# Minibinder interface review: a putative restriction endonuclease

The target is a putative restriction endonuclease from Micromonosporaceae.

Target sequence: MLRSAAHDAGLHVLEAVNVRVGPARIPIPDLVITTEIDFDELVVDASAVRLVCEILSPSNADTDRVLKRHYYASAGIPWFLLADPKDGTLQLFALDGSEYRAHSAGAPGSPLQLTEPVVVSIDPQELLPPR

Starting binder: ESLADLRFRARLREVAGASPRRLEELLRREEFDGDVPDEIDYDESNPAYSLRMMKSAFRFYSRNVRAAGGDEALKRELLLAFKRQAERYLRANQ

This is the structural model for those sequences.
């Protein structure tokens, strides 16, 4: 669903991308939606990134989430999507100035309605690995 | 240099020498999944930096080739890009 919607909009859905968000800061978000990029470049500038998704892990979920959220906002990435495999929820944040603001949410049986950067209904099961 | 690093460099040599048809086989992710960092520690002065970048690249291209599914044009673009990356790395790190 998400990949076909992005393709129709001329965007890429990519996994494990090295995203430069600052001079020495290159996090590797779990999933991104980008504009056209040069696949010969190992590091993608944040200006090409329209949405970043992080899938929470048990080992460093709270600290990692807060820090990466800050970096993505500072780099001007318009959308931040947080997926929690523990309860199957999705939380979508929109960039407002220099900070992310809660925008919408999804859960099992209540898909997230994405309108930007692509128009698609996202069921959490589509983004989370099988249990 | 560890044995895992030697095995990974050997895989990069195979990638650089491979036809497009063989490239997808060589990008099987599971062989090197445990060696890939969760964040790039950007330090160009560290001799291991370029190898860590190539391990991250291996994960990127492997995952996205798999995710491309039946999109053969995208798959081919990703495979050839990784081949070029392996070629560049090997030239620079003889």
């Amino acid at each position: 669903m998400l990949r076909s919607a992005a393709h129709d909009a001329g965007l890429h859905v990519l996994e494990a991308v090295n995203v430069r968000v600052g001079p020495a800061r290159i996090p590797i978000p779990d999933l991104v939606i980008t504009t056209e990029i040069d696949f010969d470049e190992l590091v993608v500038d944040a200006s090409a990134v329209r949405l970043v998704c992080e899938i929470l892990s048990p080992s460093n979920a709270d600290t990692d989430r807060v820090l990466k959220r800050h970096y993505y906002a500072s780099a001007g990435i318009p959308w931040f999507l947080l997926a929690d495999p523990k309860d199957g929820t999705l939380q979508l944040f929109a960039l407002d100035g220099s900070e992310y603001r809660a925008h919408s949410a999804g859960a099992p049986g209540s898909p997230l309605q994405l309108t930007e950067p692509v128009v698609v209904s996202i069921d959490p099961q589509e983004l989370l690995p099988p249990r | 240099e560890s044995l895992a690093d030697l095995r990974f460099r050997a895989r990069l040599r195979e990638v650089a020498g491979a036809s497009p048809r063989r490239l997808e086989e060589l990008l099987r992710r599971e062989e090197f999944d445990g060696d890939v960092p969760d964040e790039i520690d950007y330090d160009e002065s560290n001799p291991a930096y370029s190898l860590r970048m190539m391990k991250s690249a291996f994960r990127f291209y492997s995952r996205n080739v798999r995710a491309a599914g039946g999109d053969e044009a995208l798959k081919r673009e990703l495979l050839l890009a990784f081949k070029r990356q392996a070629e560049r790395y090997l030239r620079a790190n003889q």

All structures and binding effects described here were computed, and none was measured.

## The face of helix 3

The first mutant combined Met53→Leu, Arg63→Lys and Gln85→Tyr. In the parent, Met53 lay against target Leu42, Arg63 against target Glu15, and Gln85 touched target Leu42 while hydrogen-bonding to the target's Asp40 backbone. Predicted binding was reduced. Leu53 moved to target Val43, Lys63 stayed on Glu15, and Tyr85 lost the hydrogen bond. Binder Phe60 also left target Phe39, so several changes may have contributed.

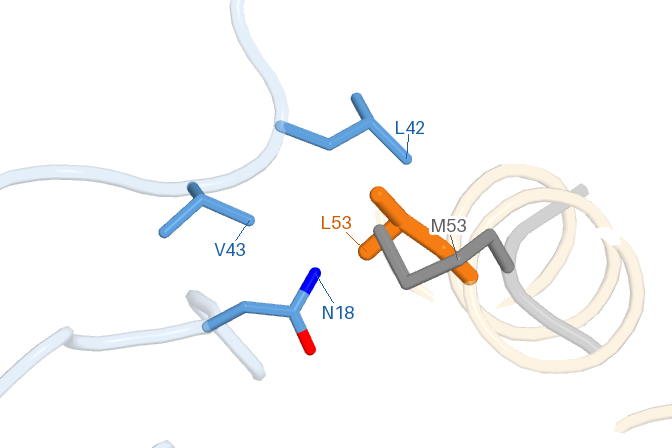
Met53→Leu near target Asn18, Leu42 and Val43, with the old side chain gray, the new one orange and target residues blue. The close-ups each come from a single predicted structure, whose polar contacts are dashed; the text goes by what most predictions agree on, which may be fewer bonds.

Phe60→Trp, Asp71→Glu and Glu77→His followed. Phe60 had rested on target Leu14, Val17 and Phe39, Asp71 had grazed target His7, and Glu77 had touched Phe39. The result was a predicted loss. Trp60 exchanged Leu14 for target Ala16, and His77 made no lasting contact. The larger indole may fit this hydrophobic patch less well.

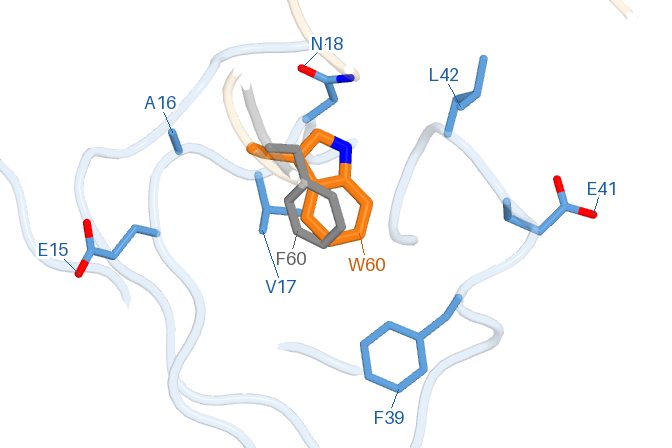
Phe60→Trp among target residues including Ala16, Val17 and Phe39.

Val36→Asp, Ser56→Asn and Asn64→Gln altered one residue with no steady contact and two hydrogen-bonding ones. Ser56 had bonded to target Asn18, and Asn64 to the target's Glu15 backbone while touching Leu14. The mutations were predicted to destabilize the complex severely, and no reliable binding mode emerged. Both bonds may depend on short side chains.

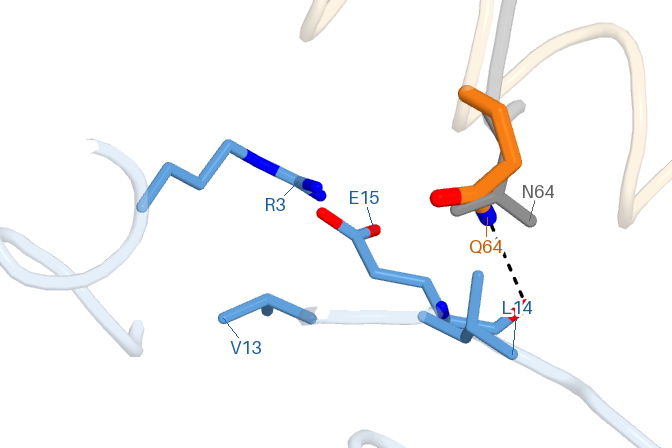
Asn64→Gln beside target Arg3, Val13, Leu14 and Glu15.

## Around target Phe39, Asp40 and Leu42

Glu77→Trp, Arg84→Ile and Arg88→Val replaced a residue touching target Phe39 and both arginines that formed salt bridges with target Asp40. Predicted binding fell sharply, and the binder could not be placed with confidence. Leaving Asp40 without a positive partner is a plausible cause.

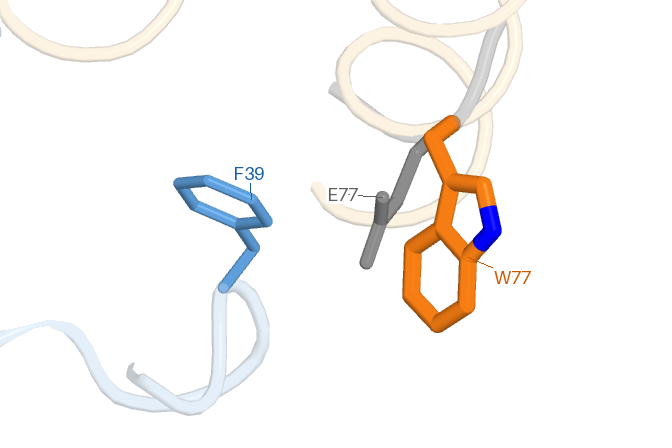
Glu77→Trp near target Phe39, with the mutant laid onto the parent's pose.

Another mutant carried Pro37→Val, Met53→Lys and Ala67→Lys. Met53 had packed against target Leu42, whereas Pro37 only brushed target Ile28, and Ala67 target Arg3 and Glu15. Together they were predicted to destabilize the complex. Val37 and Lys67 engaged those neighbours more closely, but Lys53 lost steady contact. The additions apparently could not offset putting a charge beside a hydrophobic residue.

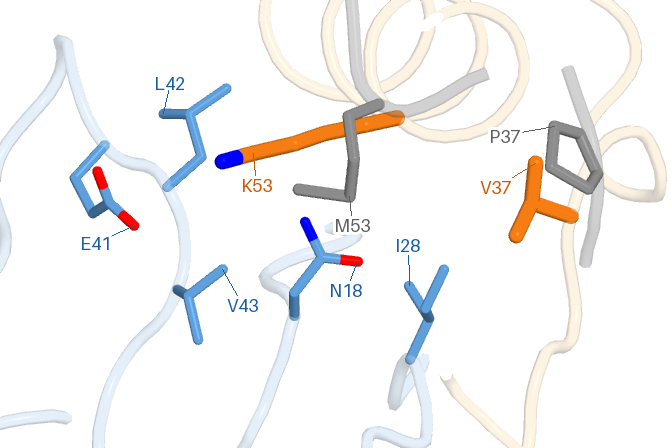
Met53→Lys and Pro37→Val with target residues including Ile28, Leu42 and Val43.

Met53→Leu returned with Leu74→Trp and Arg88→Asn, at positions that had contacted target Leu42, Phe39 and Asp40, respectively. Predicted binding was reduced. Leu53 retained Leu42, and Trp74 reached target His12 as well as Phe39. However, Asn88 made no steady contact and binder Glu77 came off Phe39, perhaps crowded by the tryptophan.

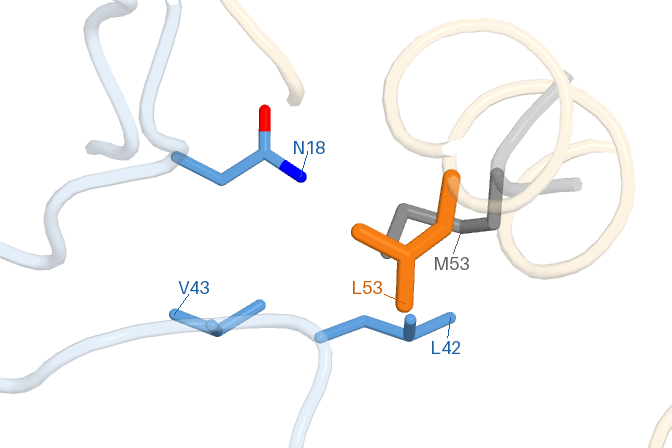
Met53→Leu beside target Asn18, Leu42 and Val43.

Arg63→Ala, Arg84→Phe and Arg88→Lys changed the arginine lying on target Glu15 and the pair bridging to target Asp40. A large predicted loss followed, with no trustworthy placement of the binder. Keeping a positive charge at 88 was not enough in this combination, suggesting a need for Arg84, Arg63 or both.

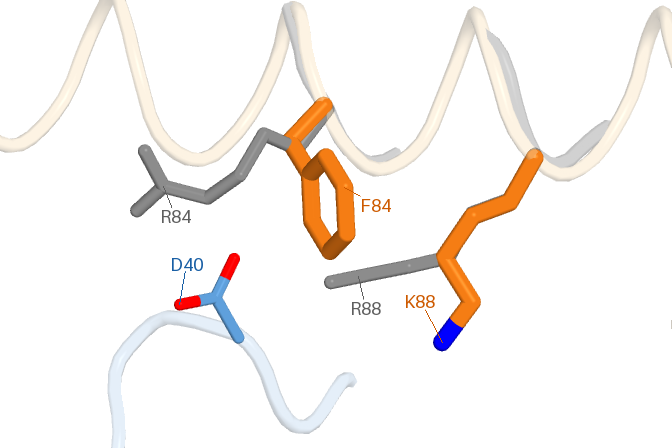
Arg84→Phe and Arg88→Lys near target Asp40, with the mutant laid onto the parent's pose.

Tyr42→Ala, Phe60→Leu and Arg84→Leu came next. Tyr42 had touched target Ile26, Phe60 the target's Leu14, Val17 and Phe39, and Arg84 its Asp40. Predicted binding was greatly reduced, and the binding mode was uncertain. Two aromatic rings and a salt bridge went at once, so the damage cannot be apportioned. The starting design remained the parent.

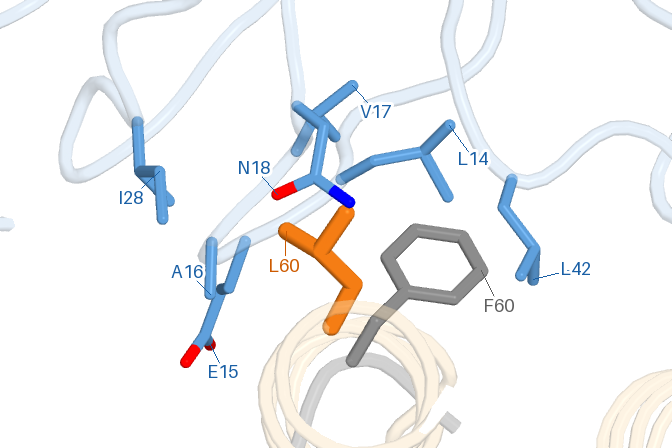
Phe60→Leu near target Leu14, Val17 and their neighbours, with the mutant laid onto the parent's pose.

## The binder's strand and helix 3

Tyr42→Asp was combined with Glu44→Pro and Lys83→Ile. Of the old residues, only Tyr42, on target Ile26, had steady contact. This mutant was predicted to stabilize the complex and became the parent. Asp42 formed a salt bridge with target Arg20 and touched target Ala24 and Ile26, while binder Arg88 lost its bridge to target Asp40. The new charge pair is the likeliest explanation, although Pro44 and Ile83, both without steady target contact, could have helped indirectly.

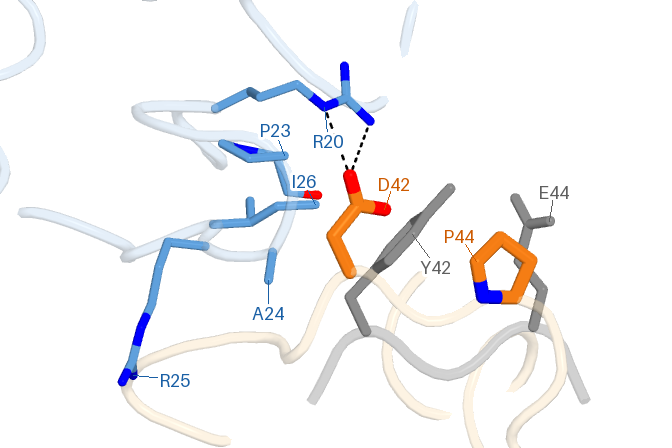
Tyr42→Asp and Glu44→Pro beside target Arg20, Pro23, Ala24, Arg25 and Ile26.

Phe60→Tyr, Tyr61→Val and Gln85→Val altered the ring on the target's hydrophobic patch and two residues that hydrogen-bonded to the target backbone, Tyr61 at Phe39 and Gln85 at Asp40. Predicted binding was essentially unchanged, and the parent was kept. Tyr60 held target Leu14 and Val17 and traded Phe39 for Ala16 and Leu42. Both hydrogen bonds disappeared, as did binder Asp42's salt bridge. New packing on target Leu42 and Ile26, plus a backbone hydrogen bond from binder Asp38 to target Lys68, may have compensated.

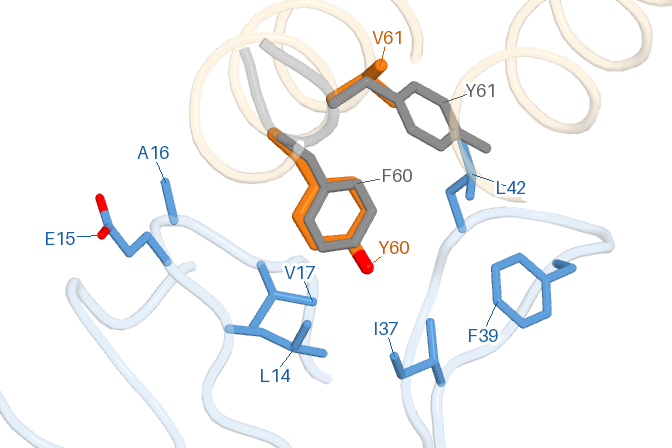
Phe60→Tyr and Tyr61→Val among target residues including Leu14, Val17, Phe39 and Leu42.

In the mutant with Phe60→Asp, Asp71→Glu and Glu77→Asp, the original residues had covered the target's hydrophobic patch, skimmed its His7 and touched its Phe39, respectively. The predicted loss was large, with no dependable structure for the complex. A carboxylate at 60 would be costly to bury against target Leu14 and Val17, making it the main suspect.

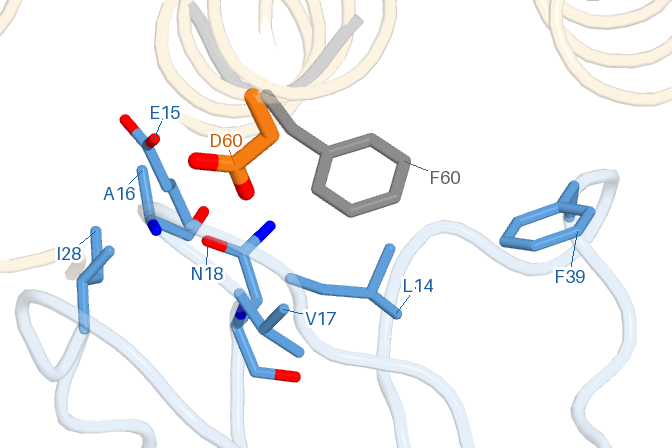
Phe60→Asp near target Leu14, Val17, Phe39 and their neighbours, with the mutant laid onto the parent's pose.

Ile40→Leu, Phe60→His and Ala67→Leu were tried together. Ile40 had paired backbone to backbone with target Ile26 and touched Ile28, Phe60 had covered the same patch, and Ala67 had grazed target Arg3 and Glu15. Predicted binding dropped steeply. The binder docked differently, with His60 on target Ala61 and Asp64, Leu67 on the target's own Leu67, and Leu40 out of steady contact. A polar ring and a residue less suited to strands may both have undermined the original site.

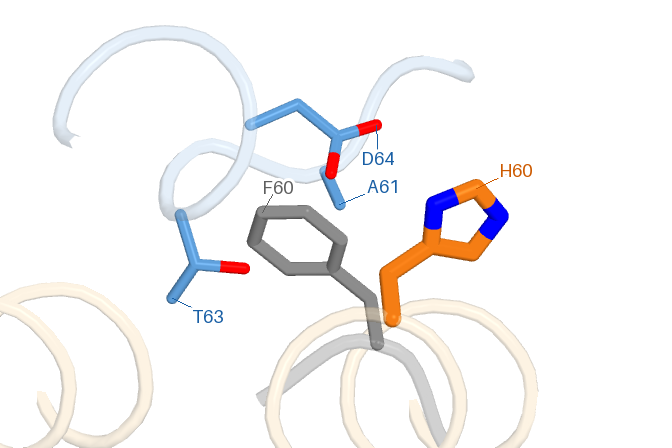
Phe60→His near target Ala61, Thr63 and Asp64, with the parent binder laid onto the new pose.

Asp41→Val, Pro47→Asp and Met53→Asp followed. Asp41 had lightly touched target Ala24, Pro47 had no steady partner, and Met53 had covered target Leu42 and Val43. These were predicted to destabilize the complex strongly. The binder shifted, Asp53 scarcely reached Leu42, and neither Val41 nor Asp47 held a contact. As with lysine, a charge at 53 seems ill suited to this nonpolar surface.

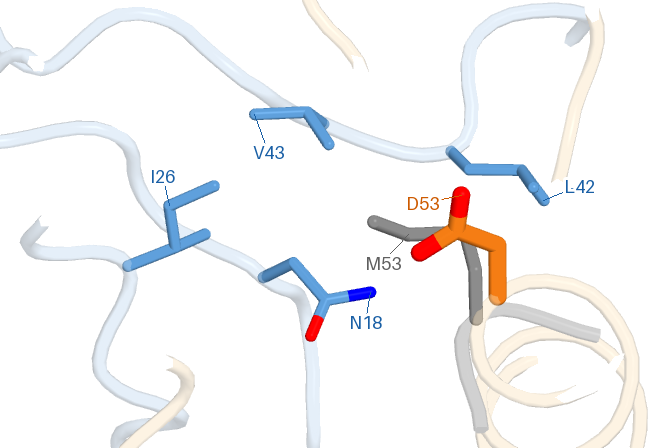
Met53→Asp beside target Asn18, Ile26, Leu42 and Val43.

Ile40→Val, Ser56→Asp and Arg63→Asn changed the strand residue on target Ile26 and Ile28, the hydrogen-bond partner of target Asn18, and the residue on target Glu15. Predicted binding was much reduced. Val40 lost steady contact, Asp56 and Asn63 kept only glancing ones, and binder Glu39 left target Ile26 and Pro27. Both the strand and the helix apparently loosened.

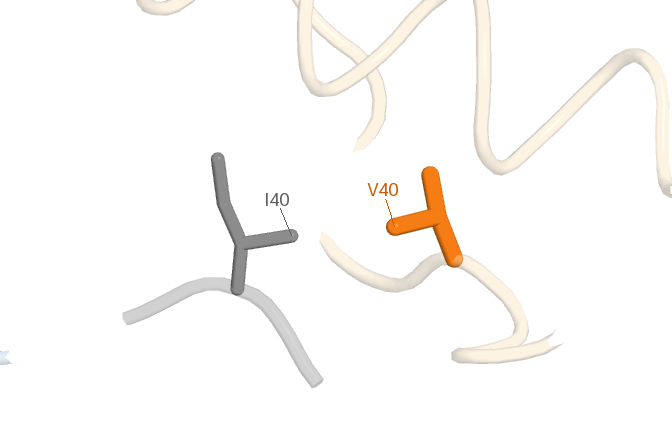
Ile40→Val, with the parent binder laid onto the new pose and no target residue close enough to be drawn.

## Packing on target Phe39 and Leu42

Leu74→Tyr, Leu78→Val and Gln85→Leu replaced two leucines on target Phe39 and the glutamine that bonded to the target's Asp40 backbone and touched its Leu42. The outcome was a large predicted loss. Tyr74 and Val78 still met Phe39, Tyr74 added target Ile37, and Leu85 kept Leu42 without the hydrogen bond. The contacts do not explain so large a drop, since the Val85 mutant had also lacked that bond.

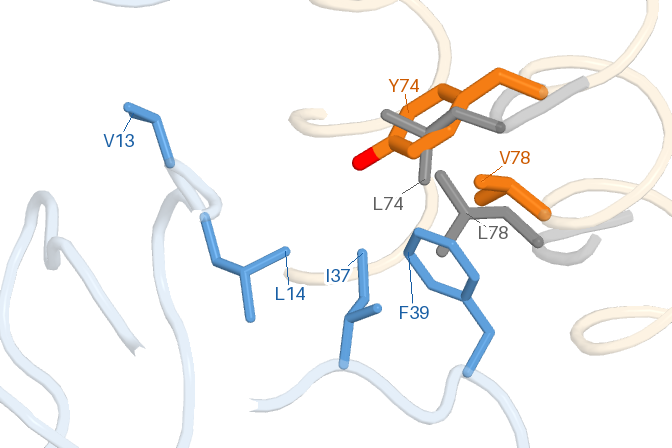
Leu74→Tyr and Leu78→Val near target Val13, Leu14, Ile37 and Phe39.

Asp41→Glu, Met53→Ile and Glu77→Lys acted on residues that had grazed target Ala24, covered target Leu42 and Val43, and touched target Phe39, respectively. Predicted binding improved, and the mutations were kept. All three new residues retained those contacts. Elsewhere, binder Tyr49 gained target Ile26 as Glu39 lost it, Tyr61 gained Leu42, and Gln85 added a hydrogen bond to target Asp40. Isoleucine may settle the local packing, and lysine may suit the acidic loop around Phe39, but neither was tested alone.

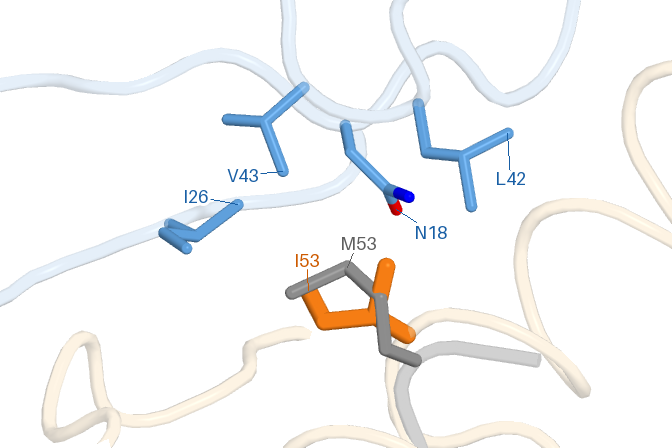
Met53→Ile beside target Asn18, Ile26, Leu42 and Val43.

## What the target asks of a binder

The best design carried Asp41→Glu, Tyr42→Asp, Glu44→Pro, Met53→Ile, Glu77→Lys and Lys83→Ile, with a confidently modelled interface and a large predicted gain over the start.

Final binder: ESLADLRFRARLREVAGASPRRLEELLRREEFDGDVPDEIEDDPSNPAYSLRIMKSAFRFYSRNVRAAGGDEALKRKLLLAFIRQAERYLRANQ

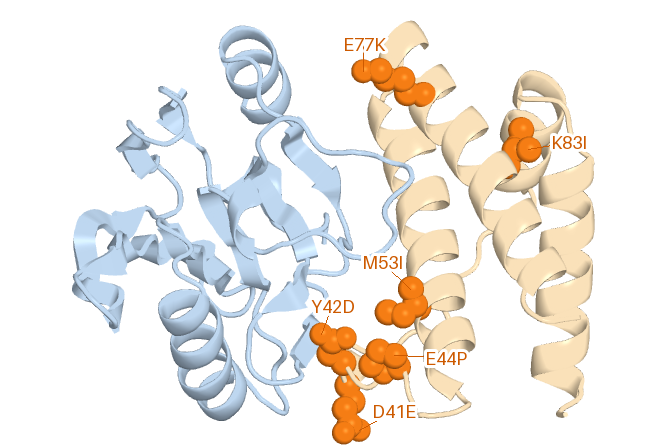
The whole final complex, with the target pale blue, the binder pale orange and side chains that differ from the start as orange spheres.

Because mutations always came in threes, preferences at single positions are inferences. The predictions favor a binder strand that pairs with the target backbone at Ala24, Ile26 and Ile28, with Ile40 providing hydrophobic packing. Acidic Glu39 and Asp42 flank it and meet target Arg25 and Arg20.

On helix 3, they favor phenylalanine at 60, possibly tyrosine, over target Leu14 and Val17, and isoleucine at 53 over target Leu42 and Val43. Short, polar Ser56 and Asn64 supply hydrogen bonds, and Arg63 lies against target Glu15.

On helix 4, they favor Leu74, Leu78 and Lys77 around target Phe39, with Arg84 and Gln85 at target Asp40. Arg88's salt bridge appeared dispensable, whereas every mutant lacking Arg84 showed a large predicted loss.

The predictions argue against charges at 53, charged or strongly polar residues at 60, bulky aromatics at 74, and replacing Ile40 even with leucine or valine.